Side-chain swaps in a minibinder for a ribosomal subunit interface protein

The starting design is a 94-residue minibinder that rests mainly by its second helix against a ribosomal subunit interface protein from Pseudobdellovibrionaceae. All structures and outcomes here are computed predictions, with no assay behind them.

Target: METPSQPQIDLDNIGPEVRSYIYQAMLDFQPFTTSSTQVAVVAKDPMKLLKLEEYLDQDPKLLRKSWRISIALSEDGTQIEEEAVHEDIYVAIRLAKDKLVKTLTEIQDQIISSQDRVIQIKTALDGNQMH

Starting design: SILDMNFYEVLSNLSSLSSAEFEGGTVLIRGRLKSGVDVEVLLEKDKKKGKAYVYIKSSDGEELFLEYPLPLYIVIKARMKRVVDRLREEARRQ

Here is the predicted structure of the unmutated complex.
């Protein structure tokens, strides 16, 4: 069994209980990773979301006290990242993890789809036009 | 025939390895399918095009060139690593 790489956890003022929860959450996406996959769990400024159209209706007071948690997987300069916002840090972590697992599952399904295989084969034949 | 399989089916049908190399942005596996056909599987990425490529060549002369969006590289590499680890473990038990 391959062990996951140690995550980079960049969260302010968290204790060992939250860190332990992050390690448990990583088990859910561990099947999509190897020991060389870099995992980063980062708190971002939730107030910067007010610049985005989809967050224009958000209550700034609620957003200010919320956690914006990002979980990113990186390998050889390639990254997959998901984030979630919630006032409870455990919920924010869980929601970010759930989104990441969903994205990874959809990627895996994309690879095994017979329709996607046909499209990918046609695109691969056009790959000689790479520039 | 590898022409009738999707990429993950080819990986699942590997019964043994002759080599596996994980080097930077490239993975190269050489092995044998359950049918007895030898295959070479190469994963690479092209950051300029935003793509991941899989090349599969079989000893009976078939070739596949598969193209995926770049983020799929992470998932593909992990699957290839797991297949390699499984086959190495099976060989140690025999």
């Amino acid at each position: 069994m391959e062990t996951p790489s140690q995550p980079q956890i960049d969260l302010d003022n968290i204790g060992p209980e939250v860190r332990s929860y992050i390690y448990q959450a990583m088990l859910d996406f561990q099947p999509f990773t190897t020991s060389s996959t870099q995992v980063a769990v980062v708190a971002k400024d939730p107030m910067k979301l007010l610049k985005l159209e989809e967050y224009l209706d958000q209550d700034p007071k609620l957003l200010r006290k919320s956690w914006r948690i990002s979980i990113a997987l990186s390998e050889d300069g390639t990254q997959i990242e998901e984030e979630a916002v919630h006032e409870d840090i455990y919920v924010a972590i869980r929601l970010a993890k759930d989104k990441l697992v969903k994205t990874l599952t959809e990627i895996q399904d994309q690879i095994i789809s017979s329709q996607d295989r046909v499209i990918q084969i046609k695109t691969a034949l056009d790959g000689n036009q790479m520039h | 025939s590898i022409l009738d399989m999707n990429f993950y089916e080819v990986l699942s049908n590997l019964s043994s390895l002759s080599s596996a190399e994980f080097e930077g942005g490239t993975v190269l596996i050489r092995g044998r399918l359950k049918s007895g056909v030898d295959v070479e599987v190469l994963l690479e990425k092209d950051k300029k095009k935003g793509k991941a490529y899989v090349y599969i060549k079989s000893s009976d002369g078939e070739e596949l060139f598969l193209e995926y969006p770049l983020p799929l590289y992470i998932v593909i590499k992990a699957r290839m690593k797991r297949v390699v680890d499984r086959l190495r473990e099976e060989a140690r038990r025999q």

Binder Y8, L72, V75 and I76 cover a hydrophobic stretch of target helix around I107 and I111, while binder N6 hydrogen-bonds to the backbone of target I112. Binder K45, Y73 and K77 meet the target's acidic E75/D76 patch, and binder R82 bonds to the target backbone at Q30, P31 and T33. Every swap is in the binder, and each variant is compared with the baseline, the best design so far.

Problem: What does F65K/E67V do?

Solution: The prediction is about unchanged, so the baseline stays. F65 only grazes target Q120, whereas K65 forms a backbone hydrogen bond with target I119, for no net gain. Neither residue at 67 holds a steady contact.

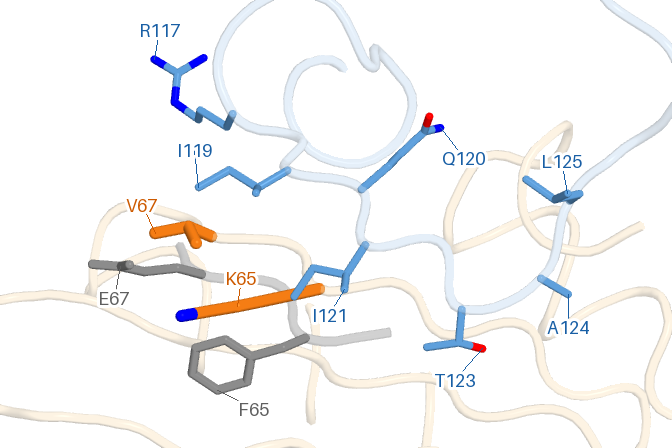
F65K/E67V near target R117, I119 and Q120, with old side chains gray, new ones orange and target residues blue. The close-ups each come from a single predicted structure, whose polar contacts are dashed; the text follows the consensus of the predictions, so the two can differ.

Problem: How does V75L fare?

Solution: It is predicted to destabilize the complex and is dropped. V75, in helix 2, lies against target I107. With leucine the binder cannot be placed reliably, which may mean there is no room for a longer side chain.

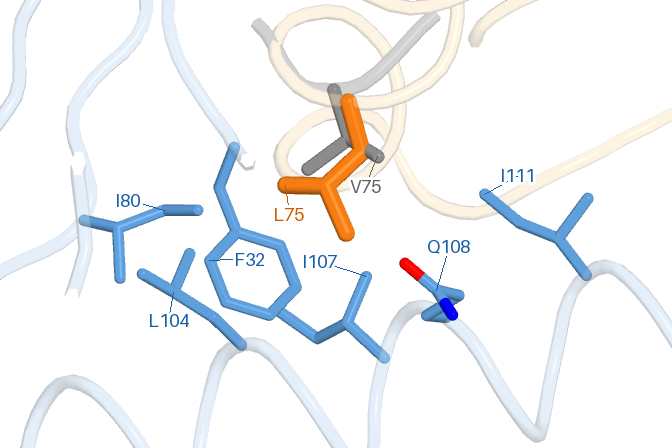
V75L among target F32, L104, I107 and I111.

Problem: What follows from P69L/D85N?

Solution: The calculation disfavors the pair. P69 skims target Q110 just before helix 2, and D85 sits near the like-charged target E2. Removing that repulsion sounds useful, but the variant has no dependable pose. Losing proline's rigidity may matter, though neither swap is isolated.

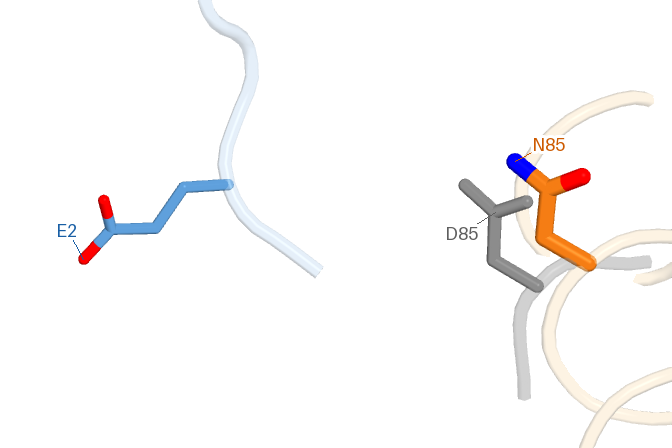
D85N beside target E2.

Problem: How does F7P/F65K compare?

Solution: It is predicted to stabilize the complex and becomes the baseline. In helix 1, P7 settles against target I111, which F7 hardly reaches. In strand 5, binder K65, E63 and G61 make backbone bonds with target I119/Q120, K122 and A124, respectively. This suggests sheet-like pairing between the chains, but neither swap can take sole credit.

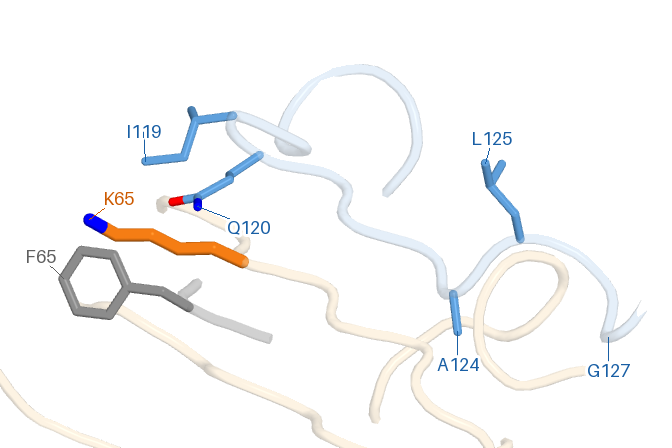
F65K with target I119, Q120 and A124.

Problem: What is the effect of L64H/K77N?

Solution: The pair is expected to hurt and is set aside. H64 loses leucine's contact with target V118, and the strand bonds to target K122 and A124 disappear. Neutral N77 gives up the salt bridges to target E75 and D76. Either the lost packing or the lost charge pairing could be responsible.

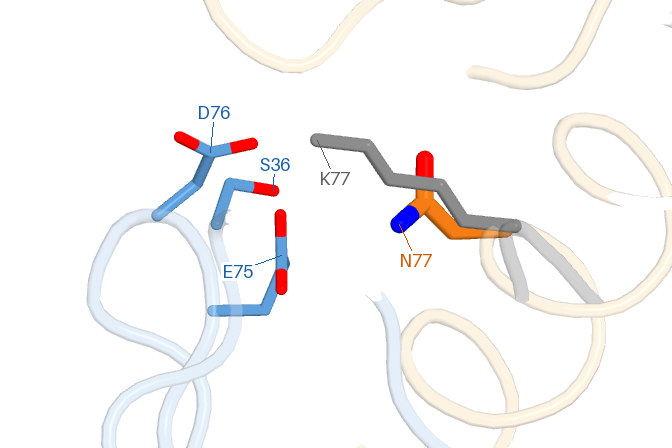
K77N near target S36, E75 and D76.

Problem: What happens with L70R?

Solution: The calculation disfavors it. At the start of helix 2, arginine keeps leucine's contact with target T78 and adds a hydrogen bond, while binder L64 leaves target V118. The new bond may not repay the cost of bringing a charge out of water.

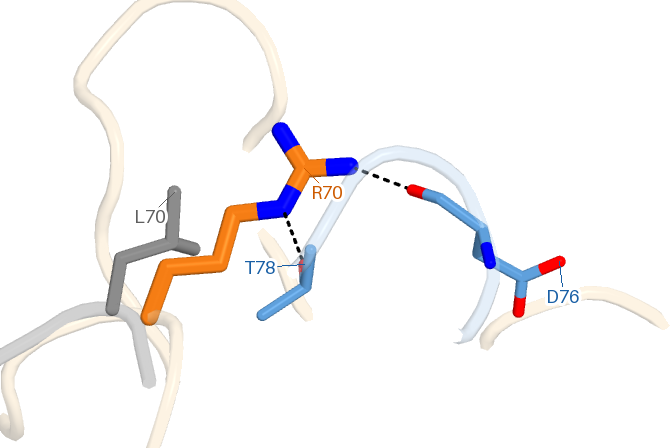
L70R beside target D76 and T78.

Problem: How does K47D/K77H fare?

Solution: It is predicted to stabilize the complex greatly, and both swaps carry forward. Loop residue 47 trades contact with target G77 for a glancing one with T78. H77 stays against target E75 without lysine's salt bridges. Binder G25 and K45 gain hydrogen bonds to target D76 and T78, and binder Y73 reaches target E75. A closer fit around this acidic turn may outweigh the lost salt bridges, though each swap's share is unknown.

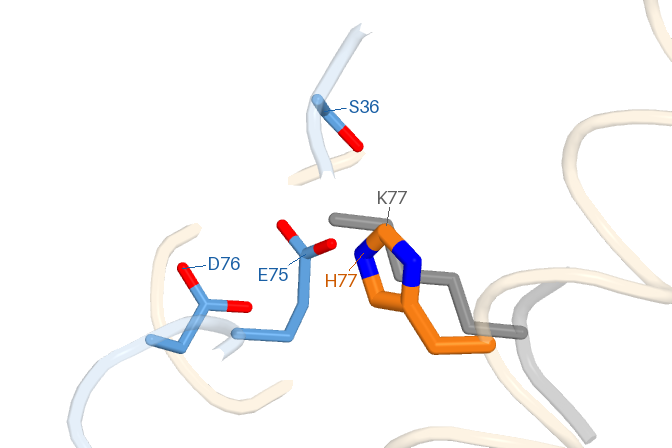
K77H near target S36, E75 and D76.

Problem: What does K81N do?

Solution: It is expected to hurt, so K81 remains in helix 2. Both side chains touch target T34, and binder V75 even gains contacts with target F32 and Q108. The contacts do not explain this result.

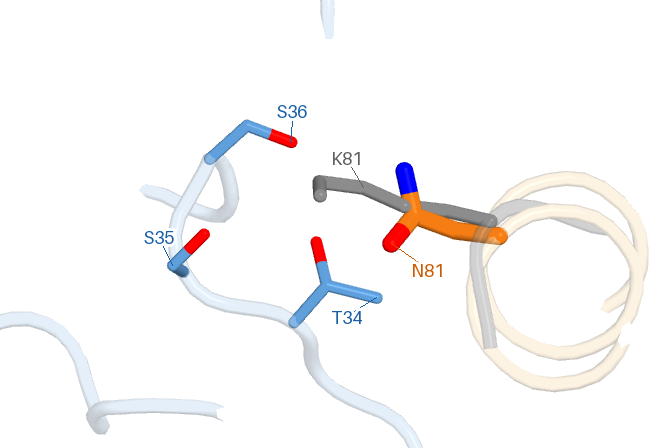
K81N with target T34, S35 and S36.

Problem: What follows from N6E/L70I?

Solution: The calculation strongly disfavors the pair, and no reliable pose emerges. In the baseline, loop residue N6 bonds to the backbone of target I112, and L70 rests on target T78. Glutamate's side chain cannot donate a hydrogen bond as asparagine's does, a plausible cause, but isoleucine's branching could also disturb the helix.

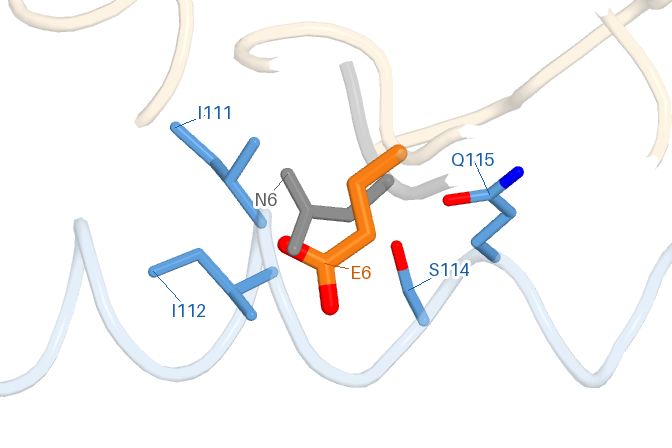
N6E near target I111, I112 and S114.

Problem: How does L72A compare?

Solution: It is expected to help and joins the baseline. L72, in helix 2, presses on target I107, Q110 and I111, whereas alanine just brushes I107. Lost contacts alone do not explain a gain, but perhaps leucine crowds the two helices.

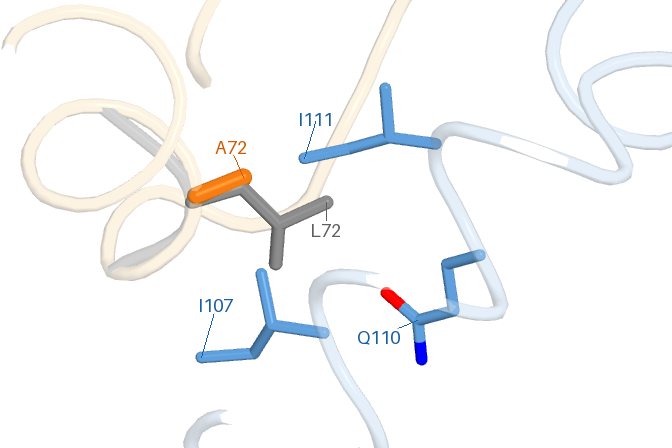
L72A facing target I107, Q110 and I111.

Problem: What is the effect of E63S/K81Q?

Solution: The calculation is indifferent, and neither swap is kept. S63 loses the backbone bond to target K122, and binder G61 loses its bond to target A124. Q81 retains target T34 but not S36. This end of the strand pairing appears to have some slack.

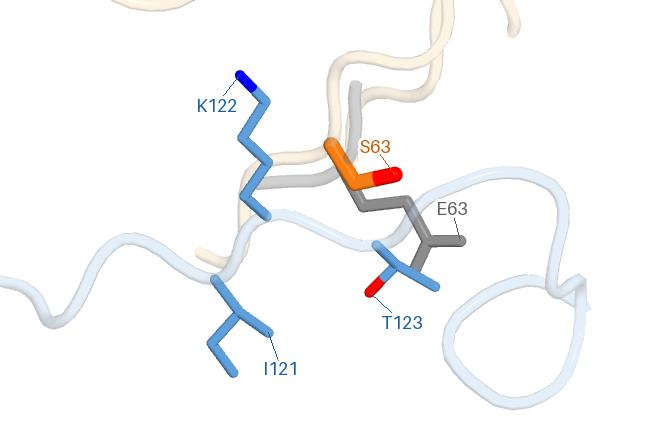
E63S alongside target I121, K122 and T123.

Problem: What happens with G25K?

Solution: Predicted stability is about the same, so glycine stays. The loop's backbone bond to target D76 goes, and lysine finds no lasting partner. A positive charge near an acidic patch does not guarantee a salt bridge.

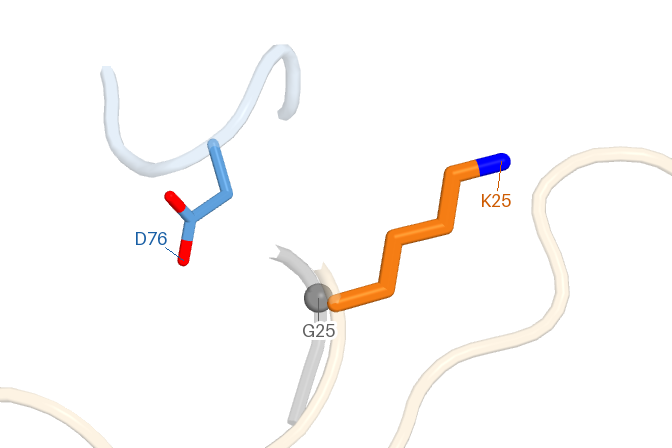
G25K near target D76.

Problem: How does I74H/D85Y fare?

Solution: It is predicted to destabilize the complex and is discarded. I74 lies across target T78, Q79 and I80, while histidine shifts toward target L73, S74 and E75 and bonds to their backbone. Y85 replaces a charge repulsion with packing against target M1 and E2. Burying a polar ring at 74 may cost more than it returns, though the swaps are not separated.

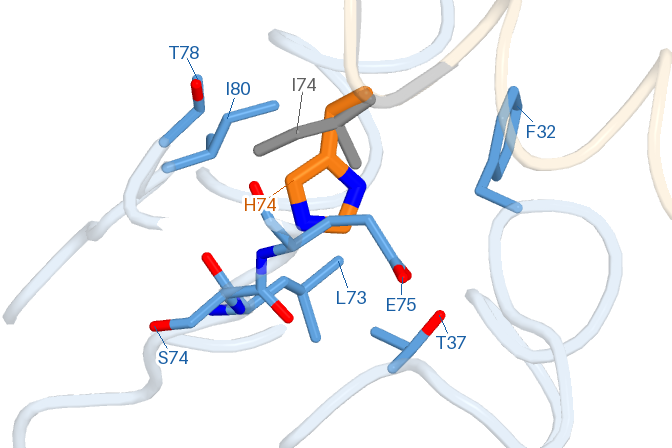
I74H among target L73, S74, E75 and I80.

Problem: What does E23H/K65V do?

Solution: It leaves the prediction level and is not adopted. Residue 23, in strand 1, scarcely meets target D76 in either form. V65 loses the backbone bonds to target I119 and Q120, but new bonds from binder M5 and G61 to target R117 and T123 may compensate.

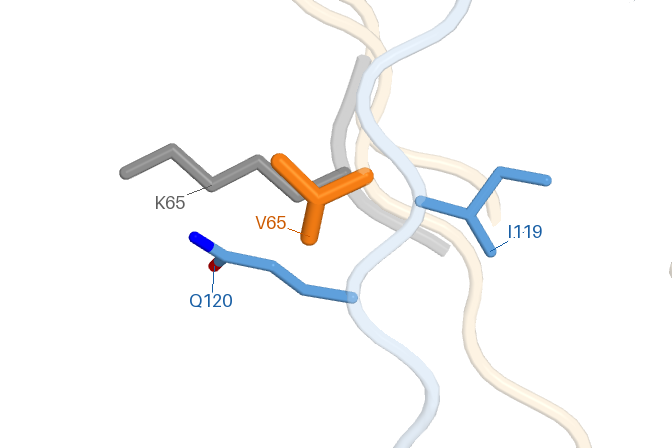
K65V beside target I119 and Q120.

Problem: What follows from P71I?

Solution: Little change is expected, and proline stays in helix 2. Isoleucine keeps the contact with target I80 and adds I107, while binder Y8 and Y53 lose target Q108 and I119. The gains and losses seem to cancel.

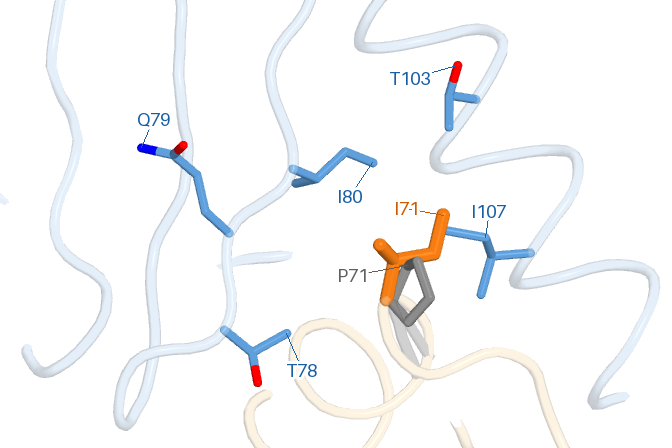
P71I near target T78, I80 and I107.

Problem: How does K65F/H77R compare?

Solution: The calculation shows no clear preference, so the baseline holds. R77 restores salt bridges to target E75 and D76 and bonds to target S36, while the strand bonds at binder 61, 63 and 65 vanish. The effects may offset each other, or both may be small.

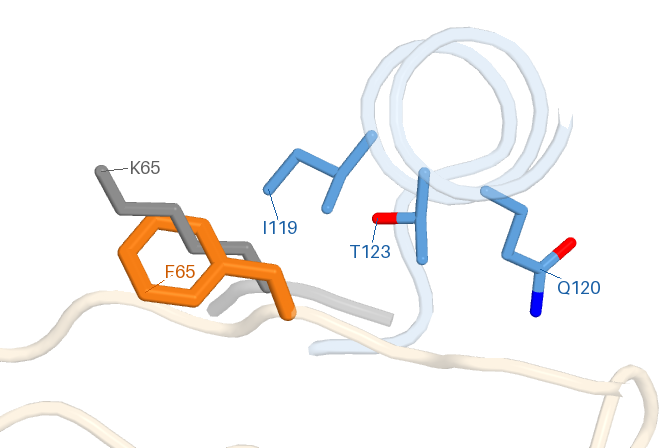
K65F with target I119, Q120 and T123.

The best design carries F7P/K47D/F65K/L72A/K77H. The calculation strongly favors it over the start and models its interface with confidence.

Final design: SILDMNPYEVLSNLSSLSSAEFEGGTVLIRGRLKSGVDVEVLLEKDDKKGKAYVYIKSSDGEELKLEYPLPAYIVIHARMKRVVDRLREEARRQ

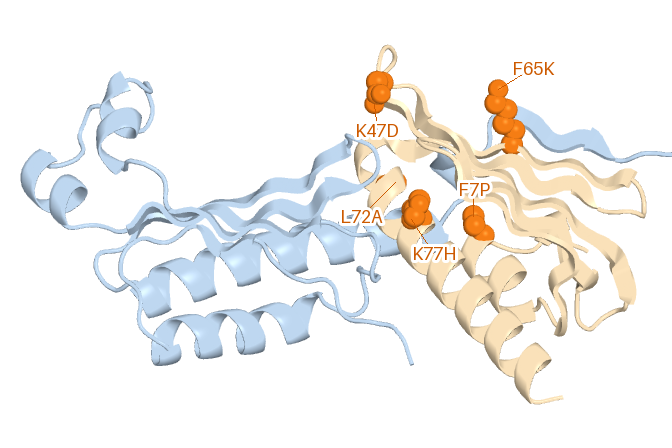
The final complex, with the target pale blue, the binder pale orange and side chains that differ from the start as orange spheres.

Against the target helix around I107 and I111, the predictions favor compact nonpolar side chains: alanine over leucine at binder 72 and valine over leucine at 75, with P7, Y8 and I76 completing the patch. They also favor keeping the hydrogen-bond donor N6 and hydrophobic L64 and I74, although those positions change only in paired swaps.

Around target E75 to T78, the favored design offers hydrogen bonds from binder G25, K45 and Y73, with D47 and H77 adopted together. Its strand 5 pairs with target R117 to A124 through the backbone, and tolerates some side-chain variety at binder 63 and 65. Long, basic binder K81 and R82 meet the target loop from Q30 to S36.

The predictions argue against arginine at binder 70, asparagine at 81 and leucine at 72 or 75. On this target, they appear to reward a close, uncrowded fit more than added contacts or salt bridges.